Mutating a minibinder against a putative phosphoglycerate mutase

The target is a putative phosphoglycerate mutase from Micrococcales, and the sequence here may be just one domain of the protein. Its site is a mostly helical surface, where leucines and small alanines lie among glutamines, threonines and glutamates, with loops at the edges.

Target sequence: MIAAIPGPSERLMLSKNPKRLIVLRHGQTTHNAGGIWQGQLDTELSEVGLQQAAAAATVLAERTPDVVRSSDLRRAYATAQAVVGLTGQDIESDPRLREINVGEWQGKSGEEVRERHGAELDAIARGEDVRRGETGETVAEVAARALAATKDLIDELPVGGLGLIVTHGVAGRALAASLVGIDLHAAWLALGGLHNCHWVELSEGAHGWRIEKWNAHA

Starting binder, 67 residues: MKKVIKFLRKLVREVFEEIKSGKNSEKKAEEKLEIIEKIIEKKPEEEVQILAPYYQQLIYLIKLIKR

The binder starts with two helices against this surface. On its first helix, R9 and R13 hydrogen bond to the target backbone, while F16 rests on target A61 and L86. On its third helix, Q49, A52, P53, Y54, Q56, Q57 and Y60 cover a patch that includes target E44, L50, A54, T58 and Q81. All structures are computed, and every statement about binding comes from a prediction of the interface rather than a measurement.

1. The first candidate changes F to V at position 16, on the binder's first helix, where the phenyl ring lies against target A61 and L86. This is predicted to diminish binding sharply. The binder can no longer be placed on the target with confidence, so there are no new contacts to read. Valine is probably too short to cover the hydrophobic surface under the ring.

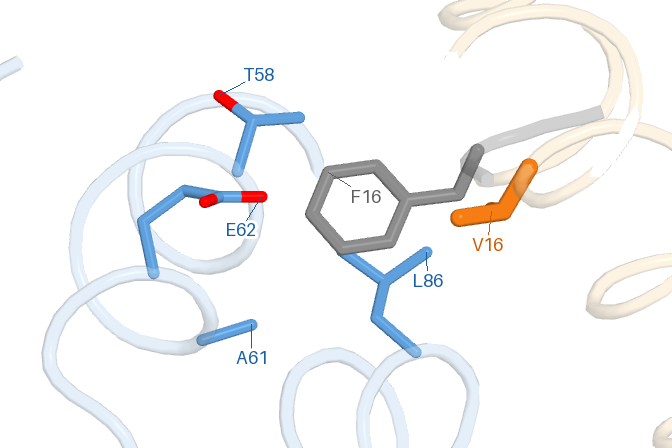
F to V at binder position 16 near target T58, A61, E62 and L86, with the old side chain gray, the new one orange and target residues blue. In every panel, a dashed line is a polar contact in that particular model; only those that persist from model to model count as bonds in the text.

2. Two mutations come together, F to Y at position 16 and Y to F at position 60. Binder F16 touches target A61 and L86, and Y60, on the third helix, lies over target A54, A55 and T58. The pair is expected to hurt badly. F60 keeps the same partners, whereas Y16 holds only target L86. That suggests the added hydroxyl fits poorly at position 16, although neither mutation is tested alone.

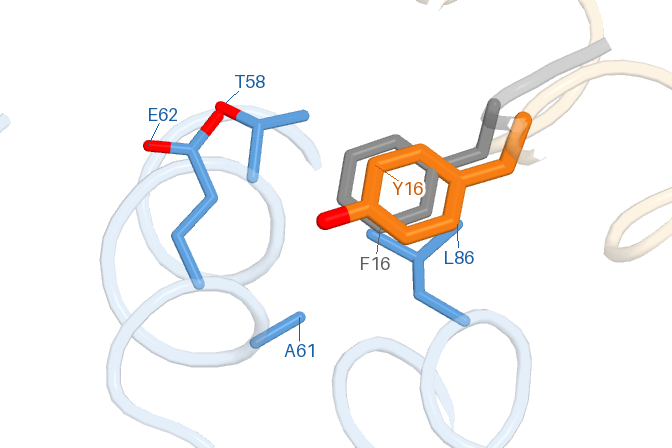
F to Y at binder position 16, with target T58, A61, E62 and L86.

3. Farther along the first helix, K to A at position 20 trims a lysine that only grazes target E62. Predicted binding falls steeply. The alanine has no lasting contact, and elsewhere binder R9 loses its hydrogen bond to the backbone of target V84, while binder R13 loses its bond to target L86 and its packing on T87. The lysine's charge may help position the helix, but so faint a contact does not explain so large an effect.

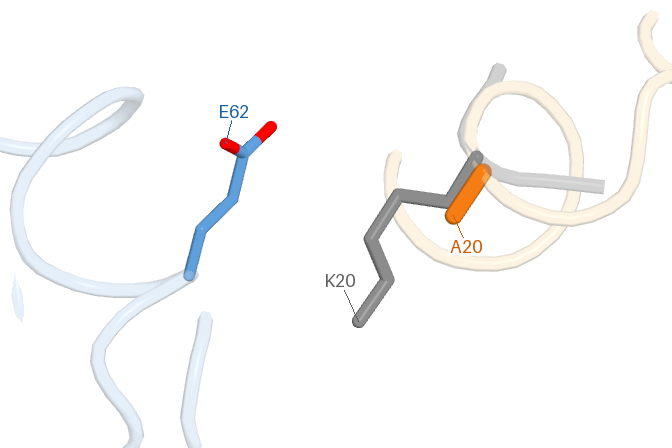
K to A at binder position 20, beside target E62.

4. On the third helix, Q to Y at position 56 replaces a glutamine that leans on target L50. The mutation is expected to help, and this candidate becomes the best design so far. The tyrosine keeps target L50 and also reaches E47 and Q51, plausibly because a broad ring can span neighboring turns of the target helix. In addition, binder R9 now packs against target V84, and the backbone of binder I50 hydrogen bonds to target Q81.

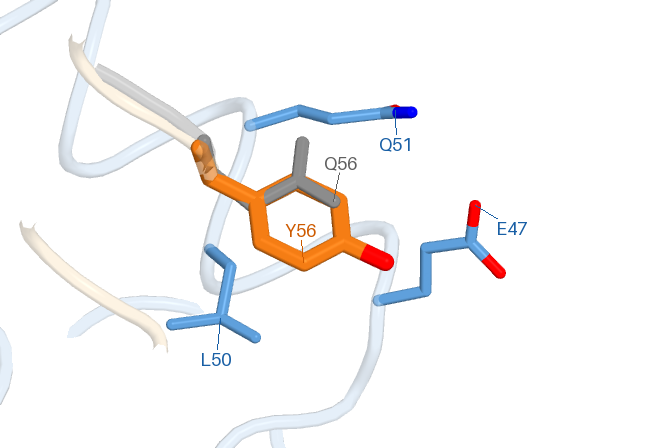
Q to Y at binder position 56, with target E47, L50 and Q51.

5. With Y56 in place, the next candidate combines R to M at position 9 and Y to W at position 54. The arginine hydrogen bonds to the target backbone at V84, G88 and Q89, and the tyrosine bonds to target Q81 while resting on Q81 and G85. Together they are predicted to diminish binding greatly, and no reliable complex emerges. Methionine lacks arginine's hydrogen bond donors, and tryptophan trades the hydroxyl for bulk, so either or both could be responsible.

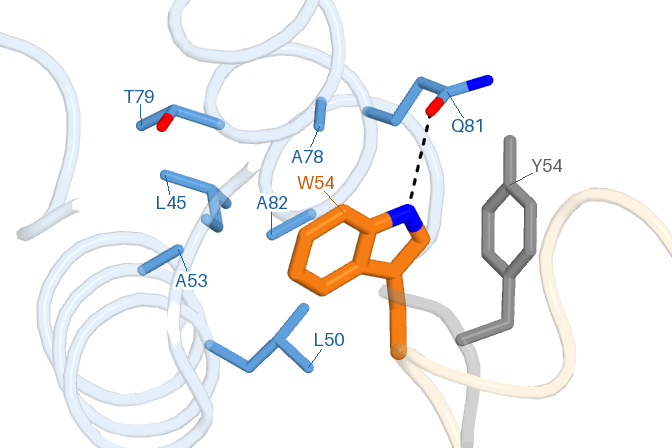
Y to W at binder position 54, with target residues including L50, A78, Q81 and A82.

6. A to V at position 52 enlarges a third-helix side chain that touches target L50. This is expected to hurt, so the alanine stays. Valine meets the same leucine and gains no other partner. Its branched side chain is less comfortable in a helix, a cost that may go unrepaid here.

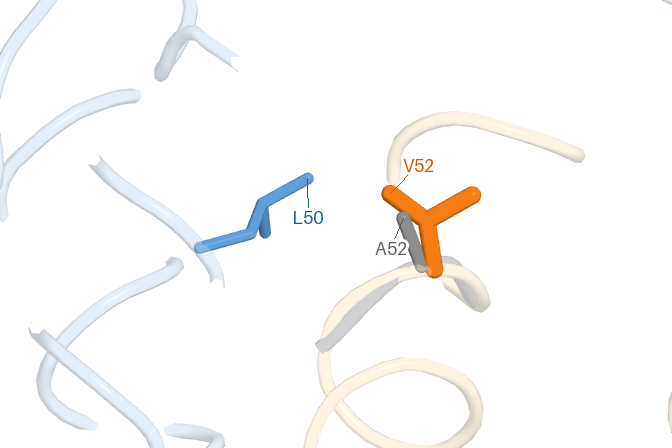
A to V at binder position 52, against target L50.

7. R to K at position 9 keeps the positive charge of a residue that packs against target V84 and bonds to the backbone of V84, G88 and Q89. The swap is predicted to boost binding, and K9 joins Y56 in the best design so far. Lysine retains only the hydrogen bond to target Q89, and now lies against G85 and G88. Glycines leave the backbone exposed, so a close fit over this surface may matter more than the arginine's hydrogen bonds.

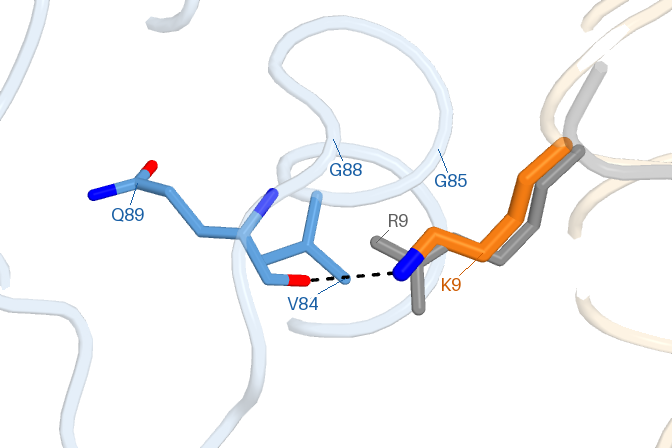
R to K at binder position 9, with target V84, G85, G88 and Q89.

8. The binder alanine beside target L50 changes again, this time A to P at position 52. A large loss of binding is predicted, with no trustworthy placement of the binder. Proline lacks a backbone NH and here directly precedes binder P53, so consecutive prolines may distort this part of the third helix.

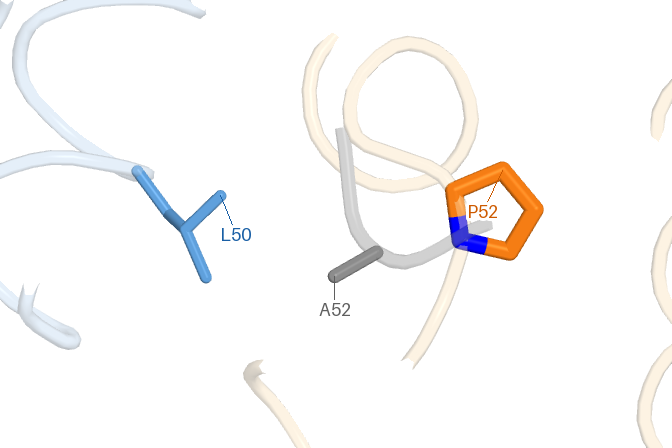
A to P at binder position 52, next to target L50.

9. This candidate pairs F to N at position 16 with P to A at position 53. The phenylalanine covers target A61 and L86, and the proline nestles among target L50, A78 and Q81. The combination is expected to hurt severely. N16 touches only target L86, and A53 only target Q81. Binder K9 also leaves target G85 and binder Y54 loses its hydrogen bond to target Q81, though binder K20 gains a salt bridge to target E62. Thinner hydrophobic packing is the likely cause, but the two mutations cannot be separated.

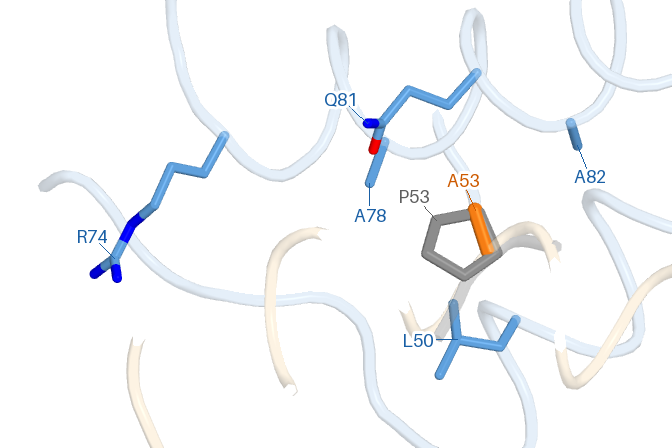
P to A at binder position 53, with target L50, R74, A78, Q81 and A82.

10. Next come K to V at position 9 and Q to N at position 57. The lysine lies on target G85 and G88 and bonds to the backbone of Q89, while the third-helix glutamine bonds to the backbone of target A54 and touches A54 and L86. The pair is predicted to boost binding, and both are carried forward with Y56. V9 sits on target G85, and N57 moves its hydrogen bond to the backbone of target A82, packing against A82 and L86. Shorter side chains may let the helices settle more snugly, though neither mutation can be credited alone.

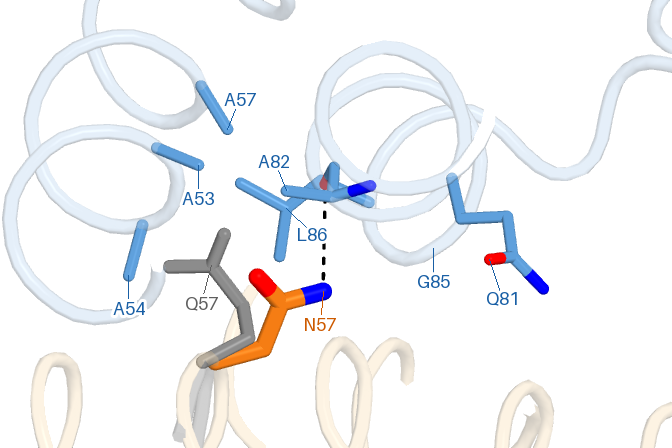
Q to N at binder position 57, with target residues including A54, A82 and L86.

11. F to W at position 16 is tried with N to S at position 57. In the best design so far, the phenylalanine contacts target A61, E62 and L86, and the asparagine holds the backbone of target A82. Predicted binding is essentially unchanged, and neither mutation is kept. W16 spreads over target T58, E62 and L86, while S57 merely brushes target A54 and A82. The larger ring might offset the lost hydrogen bond, or both changes might matter little.

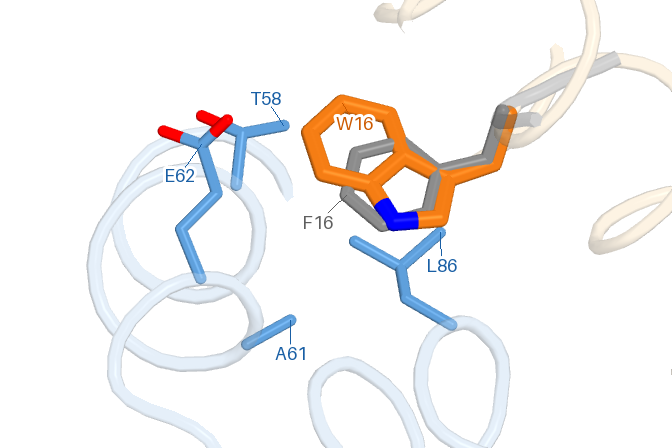
F to W at binder position 16, with target T58, A61, E62 and L86.

12. Neighboring turns of the first helix receive V to H at position 12 and F to I at position 16. The valine scarcely reaches target G85 and L86, whereas the phenylalanine rests on target A61, E62 and L86. These mutations are expected to hurt a great deal. Both new side chains contact only target L86, and binder R13 loses its packing along target L86, T87 and G88, although binder P53 picks up target A82. This fits a need for an aromatic ring at position 16, but the histidine may contribute too.

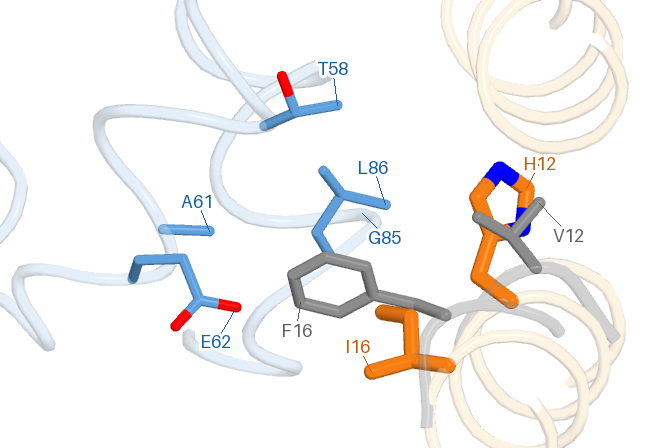
F to I at binder position 16 and V to H at position 12, with target T58, A61, E62, G85 and L86.

13. Early in the third helix, Q to N at position 49 shortens an amide that touches target E44. It is expected neither to help nor to hurt, so the glutamine remains. The asparagine still meets target E44, and its backbone gains a hydrogen bond to target R74. At the rim of the site, competition from water may make such a bond worth little.

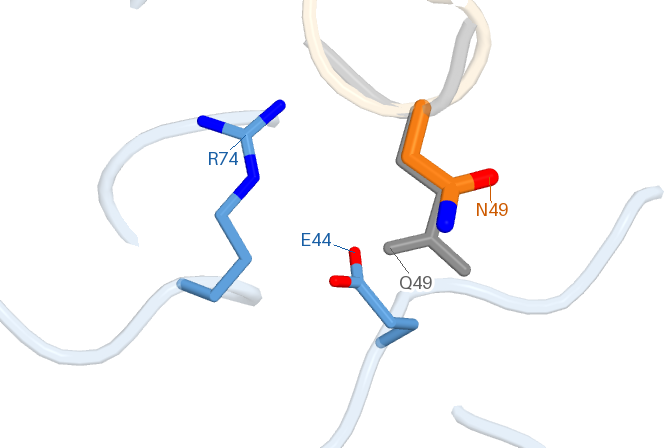
Q to N at binder position 49, with target E44 and R74.

14. P to L at position 53 puts a longer hydrophobic side chain where the proline meets target L50, A78 and Q81. The mutation is predicted to diminish binding drastically, and the modelling finds no convincing bound arrangement. The compact proline ring probably matches a shallow space that leucine overfills and that alanine, in the earlier pair, underfills. Proline may also set the local shape of the helix.

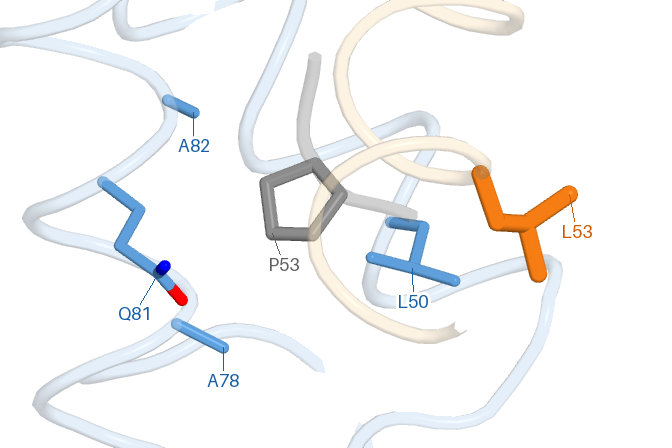
P to L at binder position 53, overlaid on the earlier design's pose, with target L50, A78, Q81 and A82.

15. On the first helix, R to K at position 13 replaces an arginine that runs along target L86, T87 and G88 and bonds to the backbone of L86 and T87. Expected binding stays about level, and the arginine is retained. Lysine keeps only the packing and backbone bond at target T87, while binder K20 comes to rest on target E62. The arginine's wider network appears dispensable, at least when another long, positive side chain takes its place.

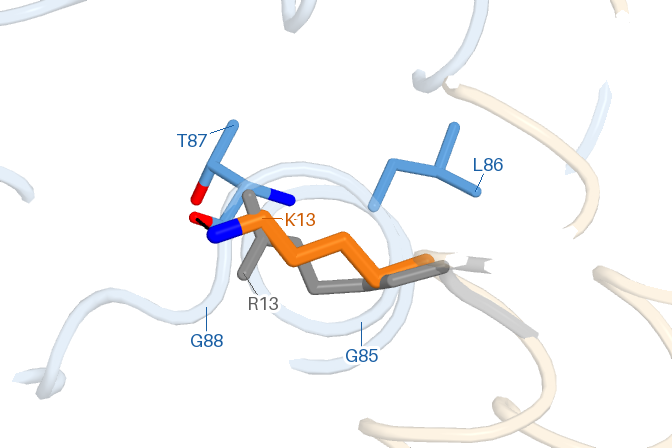
R to K at binder position 13, with target G85, L86, T87 and G88.

16. Q to K at position 49 introduces a positive charge where the glutamine touches target E44. The prediction shows no real change, and the mutation is not adopted. Lysine forms a salt bridge with target E44, and binder K20 again meets target E62. However, the new charge also lies close to target R74, whose repulsion may cancel the attraction.

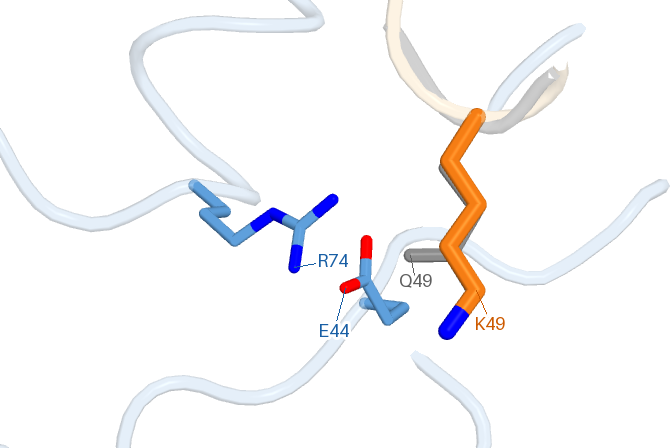
Q to K at binder position 49, near target E44 and R74.

17. Q to R at position 49 is combined with Y to V at position 60, replacing the glutamine on target E44 and the tyrosine over target A54, A55 and T58. Binding is predicted to be much the same, so the best design so far stands. Like lysine, R49 forms a salt bridge with target E44 while sitting near R74. V60 reaches only target A54, but binder L64 now packs against target T58, which may make up for the missing ring.

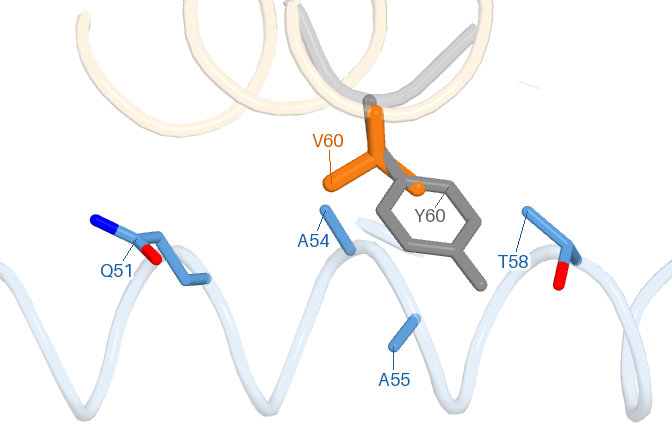
Y to V at binder position 60, with target Q51, A54, A55 and T58.

The best design overall is candidate 10, which differs from the start by R to V at position 9, Q to Y at position 56 and Q to N at position 57. It is predicted to bind far better than the starting design, and its interface is modelled with confidence.

Final binder: MKKVIKFLVKLVREVFEEIKSGKNSEKKAEEKLEIIEKIIEKKPEEEVQILAPYYYNLIYLIKLIKR

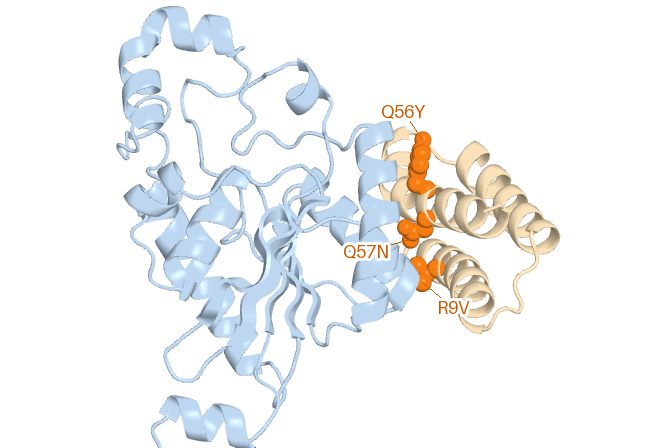
The whole final complex, with the target pale blue, the binder pale orange and the side chains that differ from the start as orange spheres.

Against this target, the predictions favor close packing around target L50 and L86. On the binder's third helix, that means a small alanine at 52, a compact proline at 53 and a tyrosine at 56, which is expected to help on its own. Binder Y54 supplies a hydrogen bond to target Q81, though its contribution is never isolated. On the first helix, position 16 favors phenylalanine, with tryptophan tolerated in one pairing, and K20 is worth keeping despite its faint initial contact. Lysine is preferred to arginine at binder position 9, and valine there together with asparagine at 57 is predicted to do better still.

The predictions are more forgiving at the edges, where binder position 13 accepts lysine, 49 accepts asparagine or lysine, and 60 accepts valine alongside arginine at 49. A salt bridge to target E44 brings no expected gain, perhaps because target R74 is so close. The binder changes to avoid are valine at 16, alanine at 20, valine or proline at 52, and leucine at 53. Tyrosine, asparagine or isoleucine at 16, alanine at 53 and tryptophan at 54 also look unfavorable, but each is seen only with a second mutation that may share the blame.